# Reading a nanobody interface on a Bacteroidota plasmid stabilization protein

The starting design is a 121-residue nanobody (VHH) that lies across a strand and the neighboring helices of its target, a plasmid stabilization protein from Bacteroidota.

Target: MVKKKLPEIRWAQSAETSLRKAYQHIKETSVVNAENVKKTIIGMIDKLPENPQRYAVDKFKRNNPGNYRAFEKYNYRIAYKHTDKEIHILRIRHVRQEPLEY

Starting design: EVQLVESGGGVVQPGGSLRLSCAASGFTISDHRMYWYRQAAGIERELIARIGTEGPTNYVDSVKGRFTISRDNSENTMYLQMNSLRAEDTGLYYCAAQFASFTVSSNRRYWGQGTLVTVSS

A model of the two together, with the target as the first chain:
Amino acid sequence: MVKKKLPEIRWAQSAETSLRKAYQHIKETSVVNAENVKKTIIGMIDKLPENPQRYAVDKFKRNNPGNYRAFEKYNYRIAYKHTDKEIHILRIRHVRQEPLEY
Amino acid sequence: EVQLVESGGGVVQPGGSLRLSCAASGFTISDHRMYWYRQAAGIERELIARIGTEGPTNYVDSVKGRFTISRDNSENTMYLQMNSLRAEDTGLYYCAAQFASFTVSSNRRYWGQGTLVTVSS
Repeated sequence: MVKKKLPEIRWAQSAETSLRKAYQHIKETSVVNAENVKKTIIGMIDKLPENPQRYAVDKFKRNNPGNYRAFEKYNYRIAYKHTDKEIHILRIRHVRQEPLEY
Repeated sequence: EVQLVESGGGVVQPGGSLRLSCAASGFTISDHRMYWYRQAAGIERELIARIGTEGPTNYVDSVKGRFTISRDNSENTMYLQMNSLRAEDTGLYYCAAQFASFTVSSNRRYWGQGTLVTVSS
């Protein structure tokens, strides 16, 4: 009998860096908006362990076996991989930023 | 210095309740993801509960409905309310923090020393 585990959230360094850069960019015009964007995106990520399959399979992931998914918020696309043990935040990019595929 | 100190463990009968505390210093717990883990003898440490920066909570199925994670920002303390305790809940309970800030790696965990919970008849 397989015991279900609560997956842990892990961040790729590039995804963490991209969110920080997005935050700093928005902050140049509005600290309040930068905080709201950061809090909302992190809050959406923090809800993923409840239902890792909540969002659609990521159309930009080449050779996707079905466990790479993404959502969009504030014109940013957040890509993640989910397994029984972890939610791995792989990529955060502005929706107009190339390259789209990975 | 980041520090986490667990307390509230003890011996309790099946069906009983305990509340564990995790007092934090050196950071503000409301800005970060916080976790409870447990470790039974001979088994690897298991994540059982988490609370996100905006308050969403998650639980492993074996404790869902019985355990409640919470925090008191004025005391900089996280709690685990454990009800309807069972023998399989026996173990060493750890709190942990995962910084969500841009000042440290989000993959790094800071750990407490653990507090022992024994459920026996």

The structures are computed and nothing is measured, so read every effect on binding as a prediction. Numbering is sequential along each chain, with no antibody scheme, and residues are the binder's unless marked as the target's.

Framework residues Y37 and L47 meet target E8. R33 in CDR1 and R50 in CDR2 both form salt bridges with target D46. In CDR3, F102 rests against helical residues of the target, while S106 and N107 sit by target W11. Each mutant is compared with the parent, meaning the best design so far.

## 1. R33K

R33 lies against target D46 and pairs with its charge. With lysine there, the binder is predicted to bind far worse, and no reliable pose emerges. Lysine keeps the positive charge, so charge alone is apparently not enough at this position.

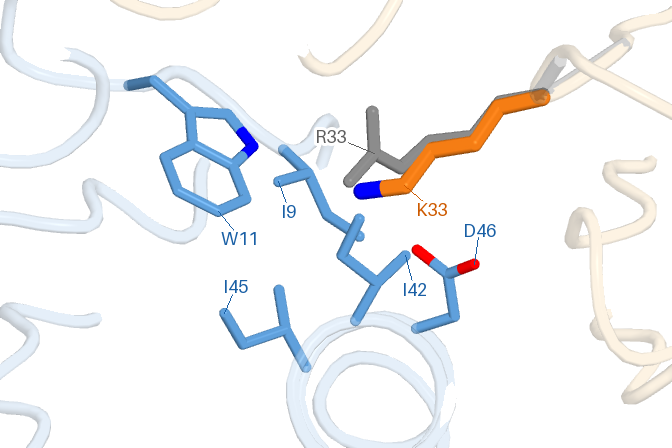
R33K laid onto the parent's pose near target I9, I42 and D46, with the old side chain gray, the new one orange and target residues blue. Here and below, any dashes link polar atoms that lie close in one sampled model; a bond that most other predictions lack is treated as absent in the text.

## 2. R33T and F102L

R33 pairs with target D46, and F102 nestles among target L19, R20, Y23 and K38. With both substitutions in place, predicted binding stays about level, and the parent is kept. T33 only grazes target D46, while L102 keeps the phenylalanine's partners. Both seem tolerated, although opposing effects could be cancelling.

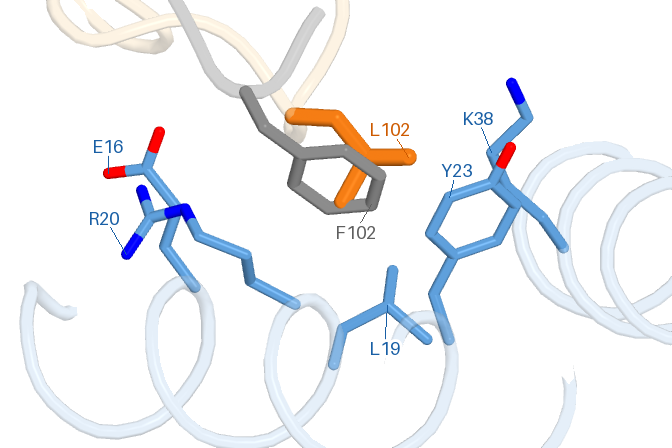
F102L beside target L19, R20, Y23 and K38.

## 3. N107Q

N107 rests on target R10 and W11 and hydrogen bonds to the latter's backbone. When N107Q is introduced, the modelled complex is weaker, and its pose is uncertain. Glutamine carries the same amide one carbon farther out, which may spoil the fit to that backbone.

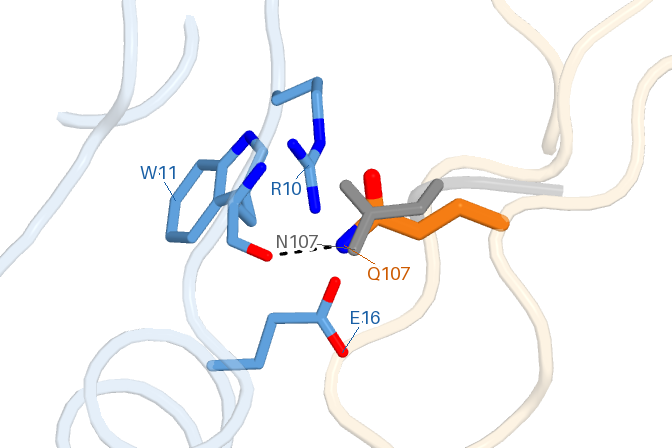
N107Q beside target R10, W11 and E16.

## 4. S106L

S106 touches target W11, and its backbone hydrogen bonds to target E16. The leucine mutant ends up with far better predicted binding and becomes the parent. L106 keeps both interactions and also presses against target E16, to which S105 gains a hydrogen bond. The larger nonpolar side chain probably covers the tryptophan better and helps seat the loop.

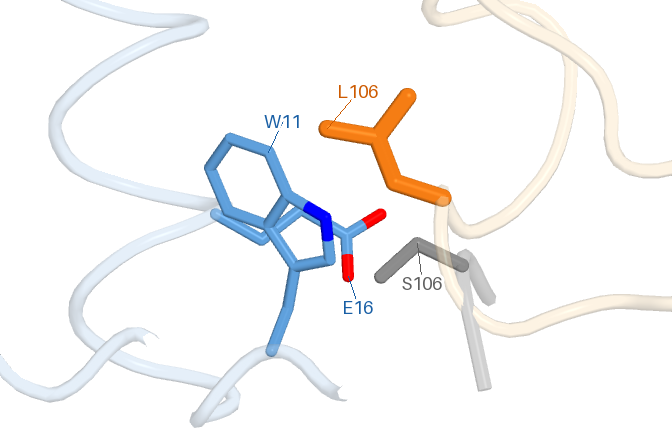
S106L beside target W11 and E16.

## 5. A100L

A100 scarcely reaches target K38 and I42. With A100L in place, predicted binding rises, and the substitution is carried forward. L100 packs against target I42, suggesting that leucine spans a gap to a hydrophobic surface that alanine leaves mostly uncovered.

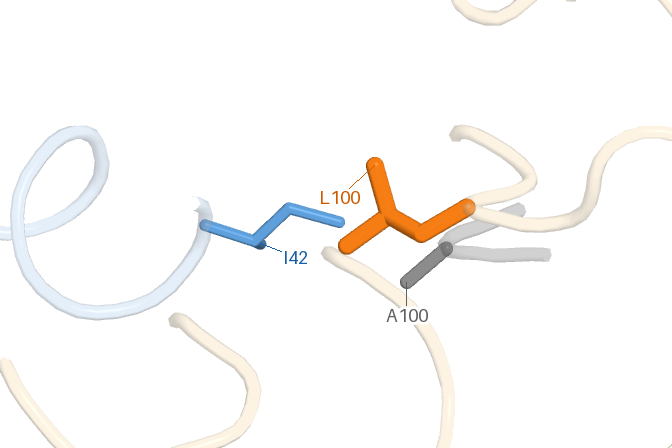
A100L beside target I42.

## 6. S101D

S101 has no consistent partner on the target. When S101D is introduced, the modelled complex is about as tight as before, so the parent stands. D101 only brushes target K38, probably too loosely for the opposite charges to help.

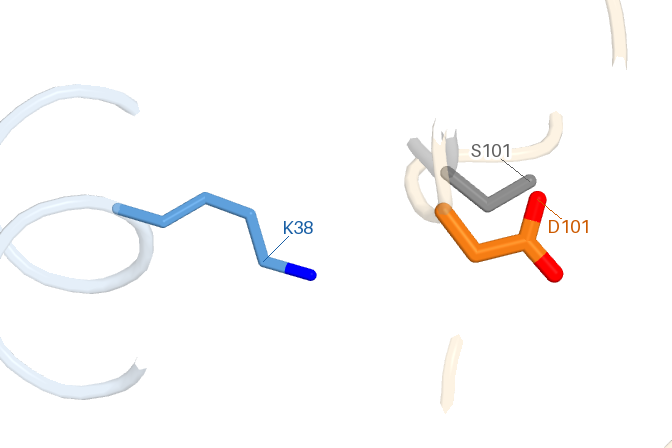
S101D beside target K38.

## 7. T53L

T53 hydrogen bonds to target D46 through both backbone and side chain. As for T53L, the binder is predicted to bind about as well as before, and threonine stays. Leucine keeps the backbone bond, loses the hydroxyl's bond and leans on target K39 and I42. It looks like an even trade of polar contact for packing.

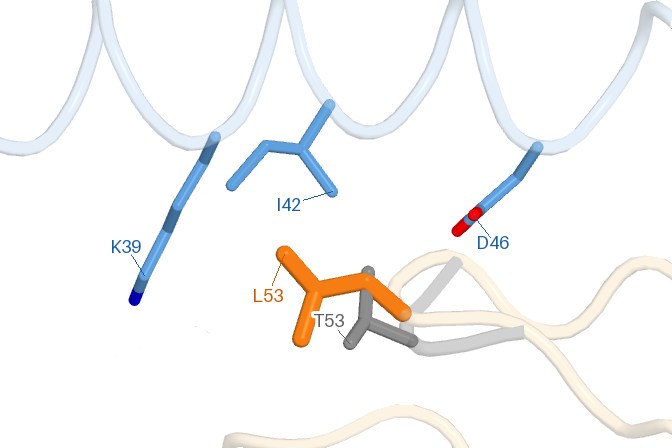
T53L beside target K39, I42 and D46.

## 8. Y59F

Y59 makes glancing contact with target L6. With Y59F in place, computed binding holds roughly level, leaving the parent unchanged. F59 is just as marginal, so the tyrosine hydroxyl seems to contribute little.

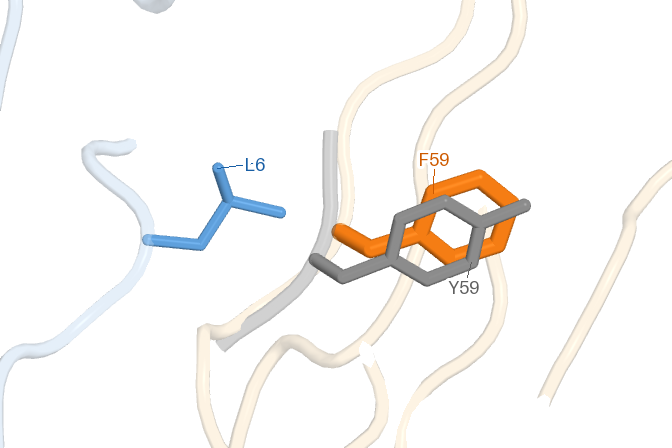
Y59F beside target L6.

## 9. R33V

In this parent, R33 touches target I9 and pairs with target D46. When valine is introduced, the predicted strength of the complex is little different, and the parent stays.

V33 hardly reaches target D46, but R50 now packs against that residue and bonds to its backbone, giving up a bond to the backbone of target P7. R109 loses its salt bridge with target E8. The R33 salt bridge appears dispensable, perhaps because R50 compensates.

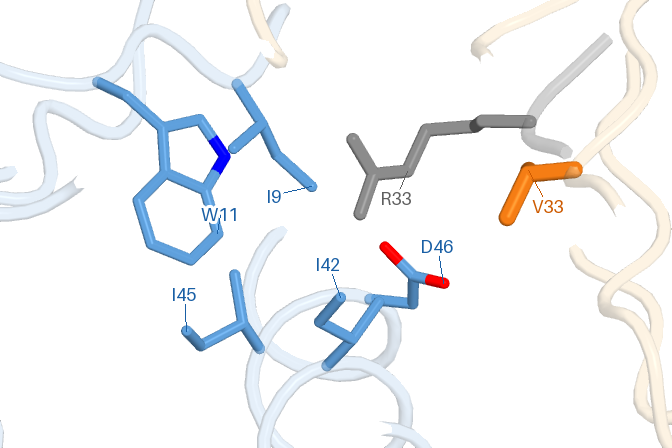
R33V near target I9, W11, I42, I45 and D46.

## 10. P56W

P56 skims target D46 and K47. The tryptophan mutant is expected to bind about as well as the parent and is not kept. W56 lies against target K47 and E50, and N58 also picks up the latter. Covering these charged, flexible side chains with a large ring may simply earn little.

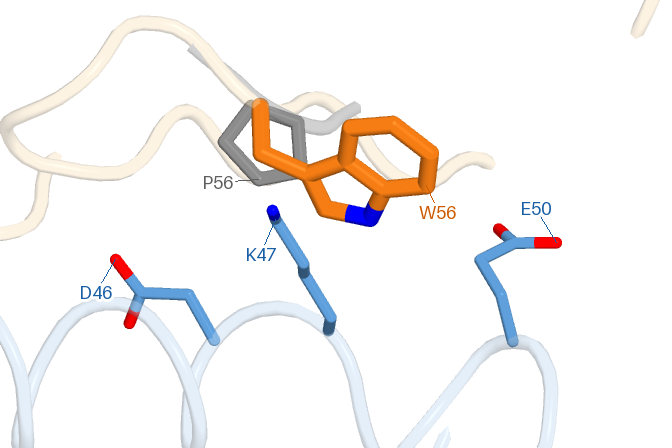
P56W beside target D46, K47 and E50.

## 11. G52K

G52 is only just in contact with target D46. With G52K in place, predicted binding falls sharply. K52 finds no stable partner, R50 loses its packing against target I9 and P49, and L106 loses its backbone bond to target E16. Such scattered losses suggest that a long side chain does not fit here and shifts the whole binder.

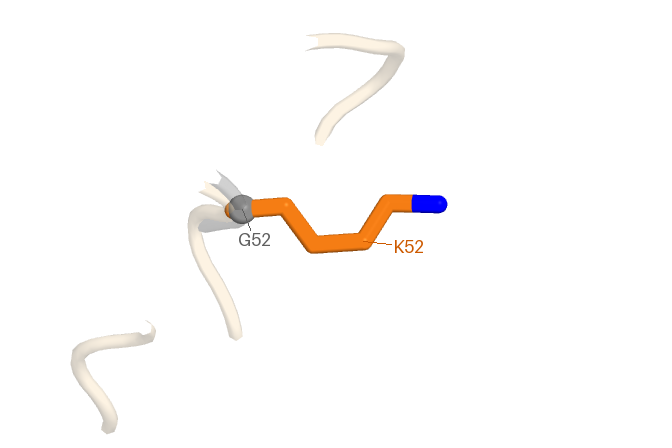
G52K, with the parent laid onto the mutant's pose.

## 12. F102D

F102 sits among target L19, R20, Y23 and K38. When F102D is introduced, the modelled complex is far weaker. That packing disappears, and D102 makes only a backbone hydrogen bond to target R20, though N58 gains contact with target E50. Despite its arginine and lysine, this patch probably acts as a nonpolar surface, with their carbon chains forming part of it.

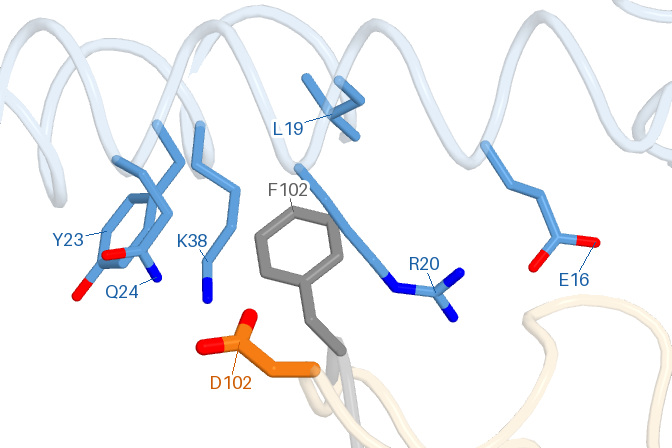
F102D near target L19, R20, Y23 and K38.

## 13. N58R

N58 rests against target L6. As for N58R, the binder ends up with worse predicted binding. R58 reaches target E50 and forms a salt bridge, but Y37 loses its hydrogen bond to target E8, and R50 loses its hold on target P7 and I9. The new ion pair seems not to repay the loosened grip along the strand.

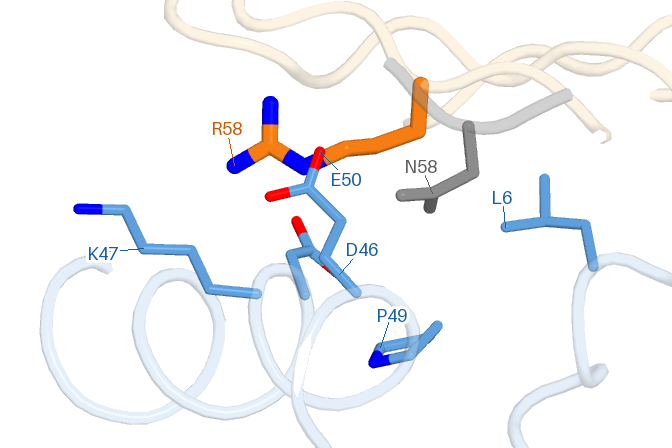
N58R near target L6, P49 and E50.

## 14. R33D

R33 contacts target I9 and bridges to target D46. With R33D in place, computed binding drops steeply, and the binder cannot be placed with confidence. Repulsion from target D46 is plausible, but lysine also fares badly while valine is tolerated. Perhaps this partly nonpolar site accepts a charge only when it is paired as well as arginine's is.

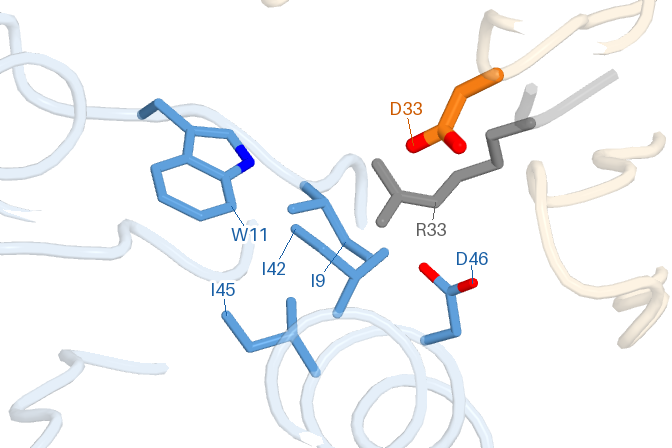
R33D near target I9, W11, I42, I45 and D46.

## 15. S105N

S105 hydrogen bonds to target E16. When S105N is introduced, the complex is predicted to be weaker. N105 still makes that bond, so the contacts do not explain the loss.

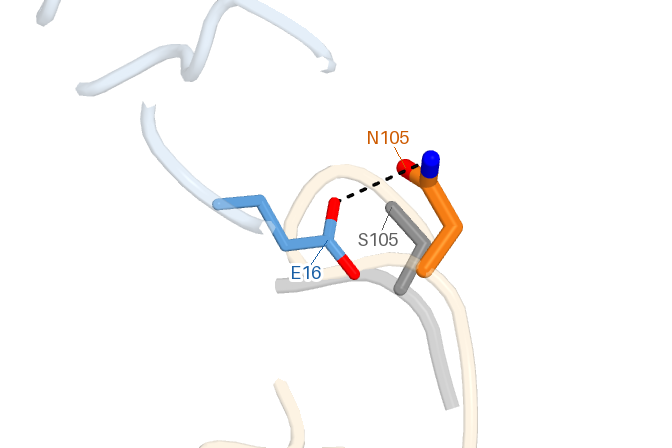
S105N beside target E16.

## 16. F102Y and R109H

F102 covers target L19, R20, Y23 and K38, and R109 pairs with target E8. The double mutant is predicted to bind far worse. Y102 keeps the same neighbors, while H109 makes no lasting contact.

Burying a hydroxyl could be costly, as could losing the salt bridge, although mutant 9 loses that bridge with no net penalty. Neither substitution is tested alone, so the cause remains open.

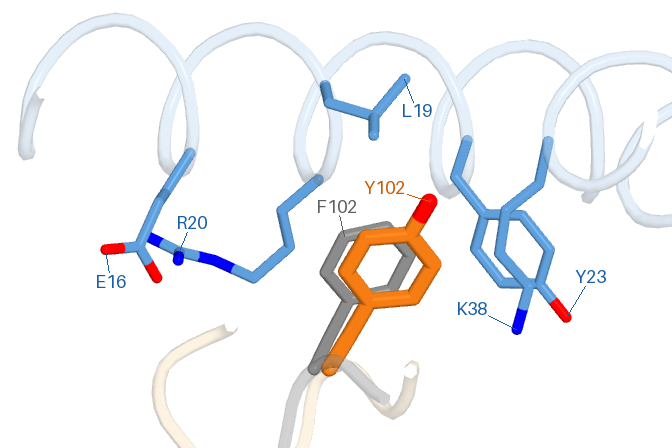
F102Y beside target L19, R20, Y23 and K38.

## 17. R33V and P56I

R33 engages target I9 and D46, while P56 lightly touches target D46 and K47. With both substitutions in place, predicted binding rises, and this mutant becomes the parent.

V33 has no regular contact, but I56 settles against target G43, D46 and K47, and N58 reaches target P49. L100 loses target I42, and R109 loses its bridge to target E8. Since R33V alone is neutral on the same parent, the gain points to P56I, by itself or together with valine. Isoleucine may fit the shallow spot that the target's glycine leaves on the helix.

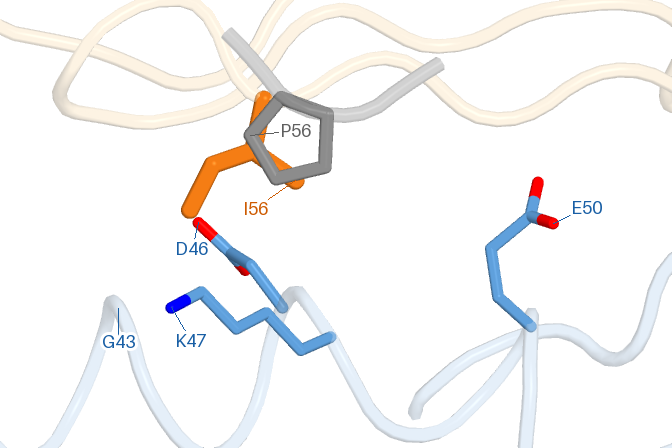
P56I beside target G43, D46, K47 and E50.

## 18. T57Y

T57 only grazes target E50. When T57Y is introduced, the modelled complex is tighter, and the substitution is kept.

Y57 lies over target D46 and K47, while I56 lets go of target G43 and D46. T53 now touches target K39, E54 leaves that lysine for a salt bridge with target K47, and L100 regains target I42. The benefit probably reflects both the ring's packing and a reseating of CDR2.

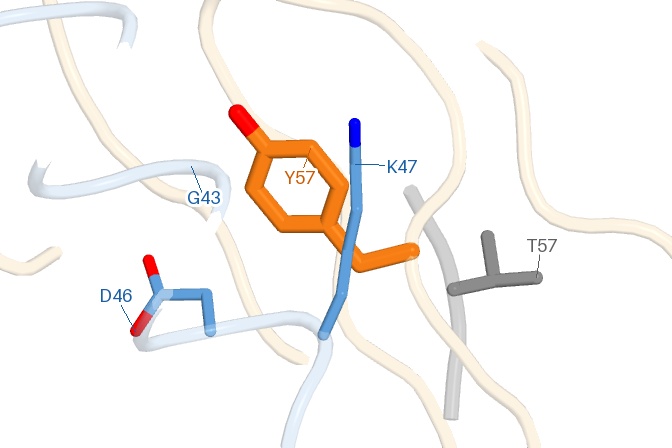
T57Y beside target G43, D46 and K47.

## The best design

Mutant 18 is the best overall, carrying R33V, P56I, T57Y, A100L and S106L. It is predicted to bind far better than the starting design, and its interface is modelled with confidence.

Final design: EVQLVESGGGVVQPGGSLRLSCAASGFTISDHVMYWYRQAAGIERELIARIGTEGIYNYVDSVKGRFTISRDNSENTMYLQMNSLRAEDTGLYYCAAQFLSFTVSLNRRYWGQGTLVTVSS

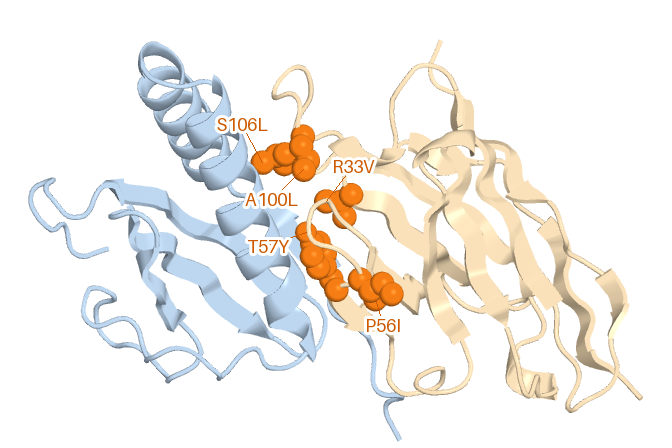
The whole final complex, with the target pale blue, the binder pale orange and side chains that differ from the start as orange spheres.

## What this target wants from a binder

The predictions favor a CDR3 with nonpolar anchors: leucine at 106 on target W11, which gives the largest gain, leucine at 100 on target I42, and phenylalanine at 102 in the patch around target L19 and Y23, where leucine may also serve. Beside them, they prefer the short polar side chains of S105 and N107, which bond to target E16 and the backbone of target W11.

In CDR2, they favor glycine at 52, isoleucine at 56 (tested only alongside V33) and tyrosine at 57 over target D46 and K47. Y37, L47 and R50 hold the target's L6 to I9 stretch, a grip that looks worth preserving. Position 33 accepts arginine or a small branched residue, and the substitutions tried at 53, 59 and 101 matter little.

The predictions argue against lysine or aspartate at 33, lysine at 52, arginine at 58, aspartate at 102, longer side chains at 105 and 107, and F102Y combined with R109H. Although this target surface is rich in charges, no newly introduced charged side chain improves predicted binding. The gains come with hydrophobic or aromatic side chains placed where a small residue already lies close to the target.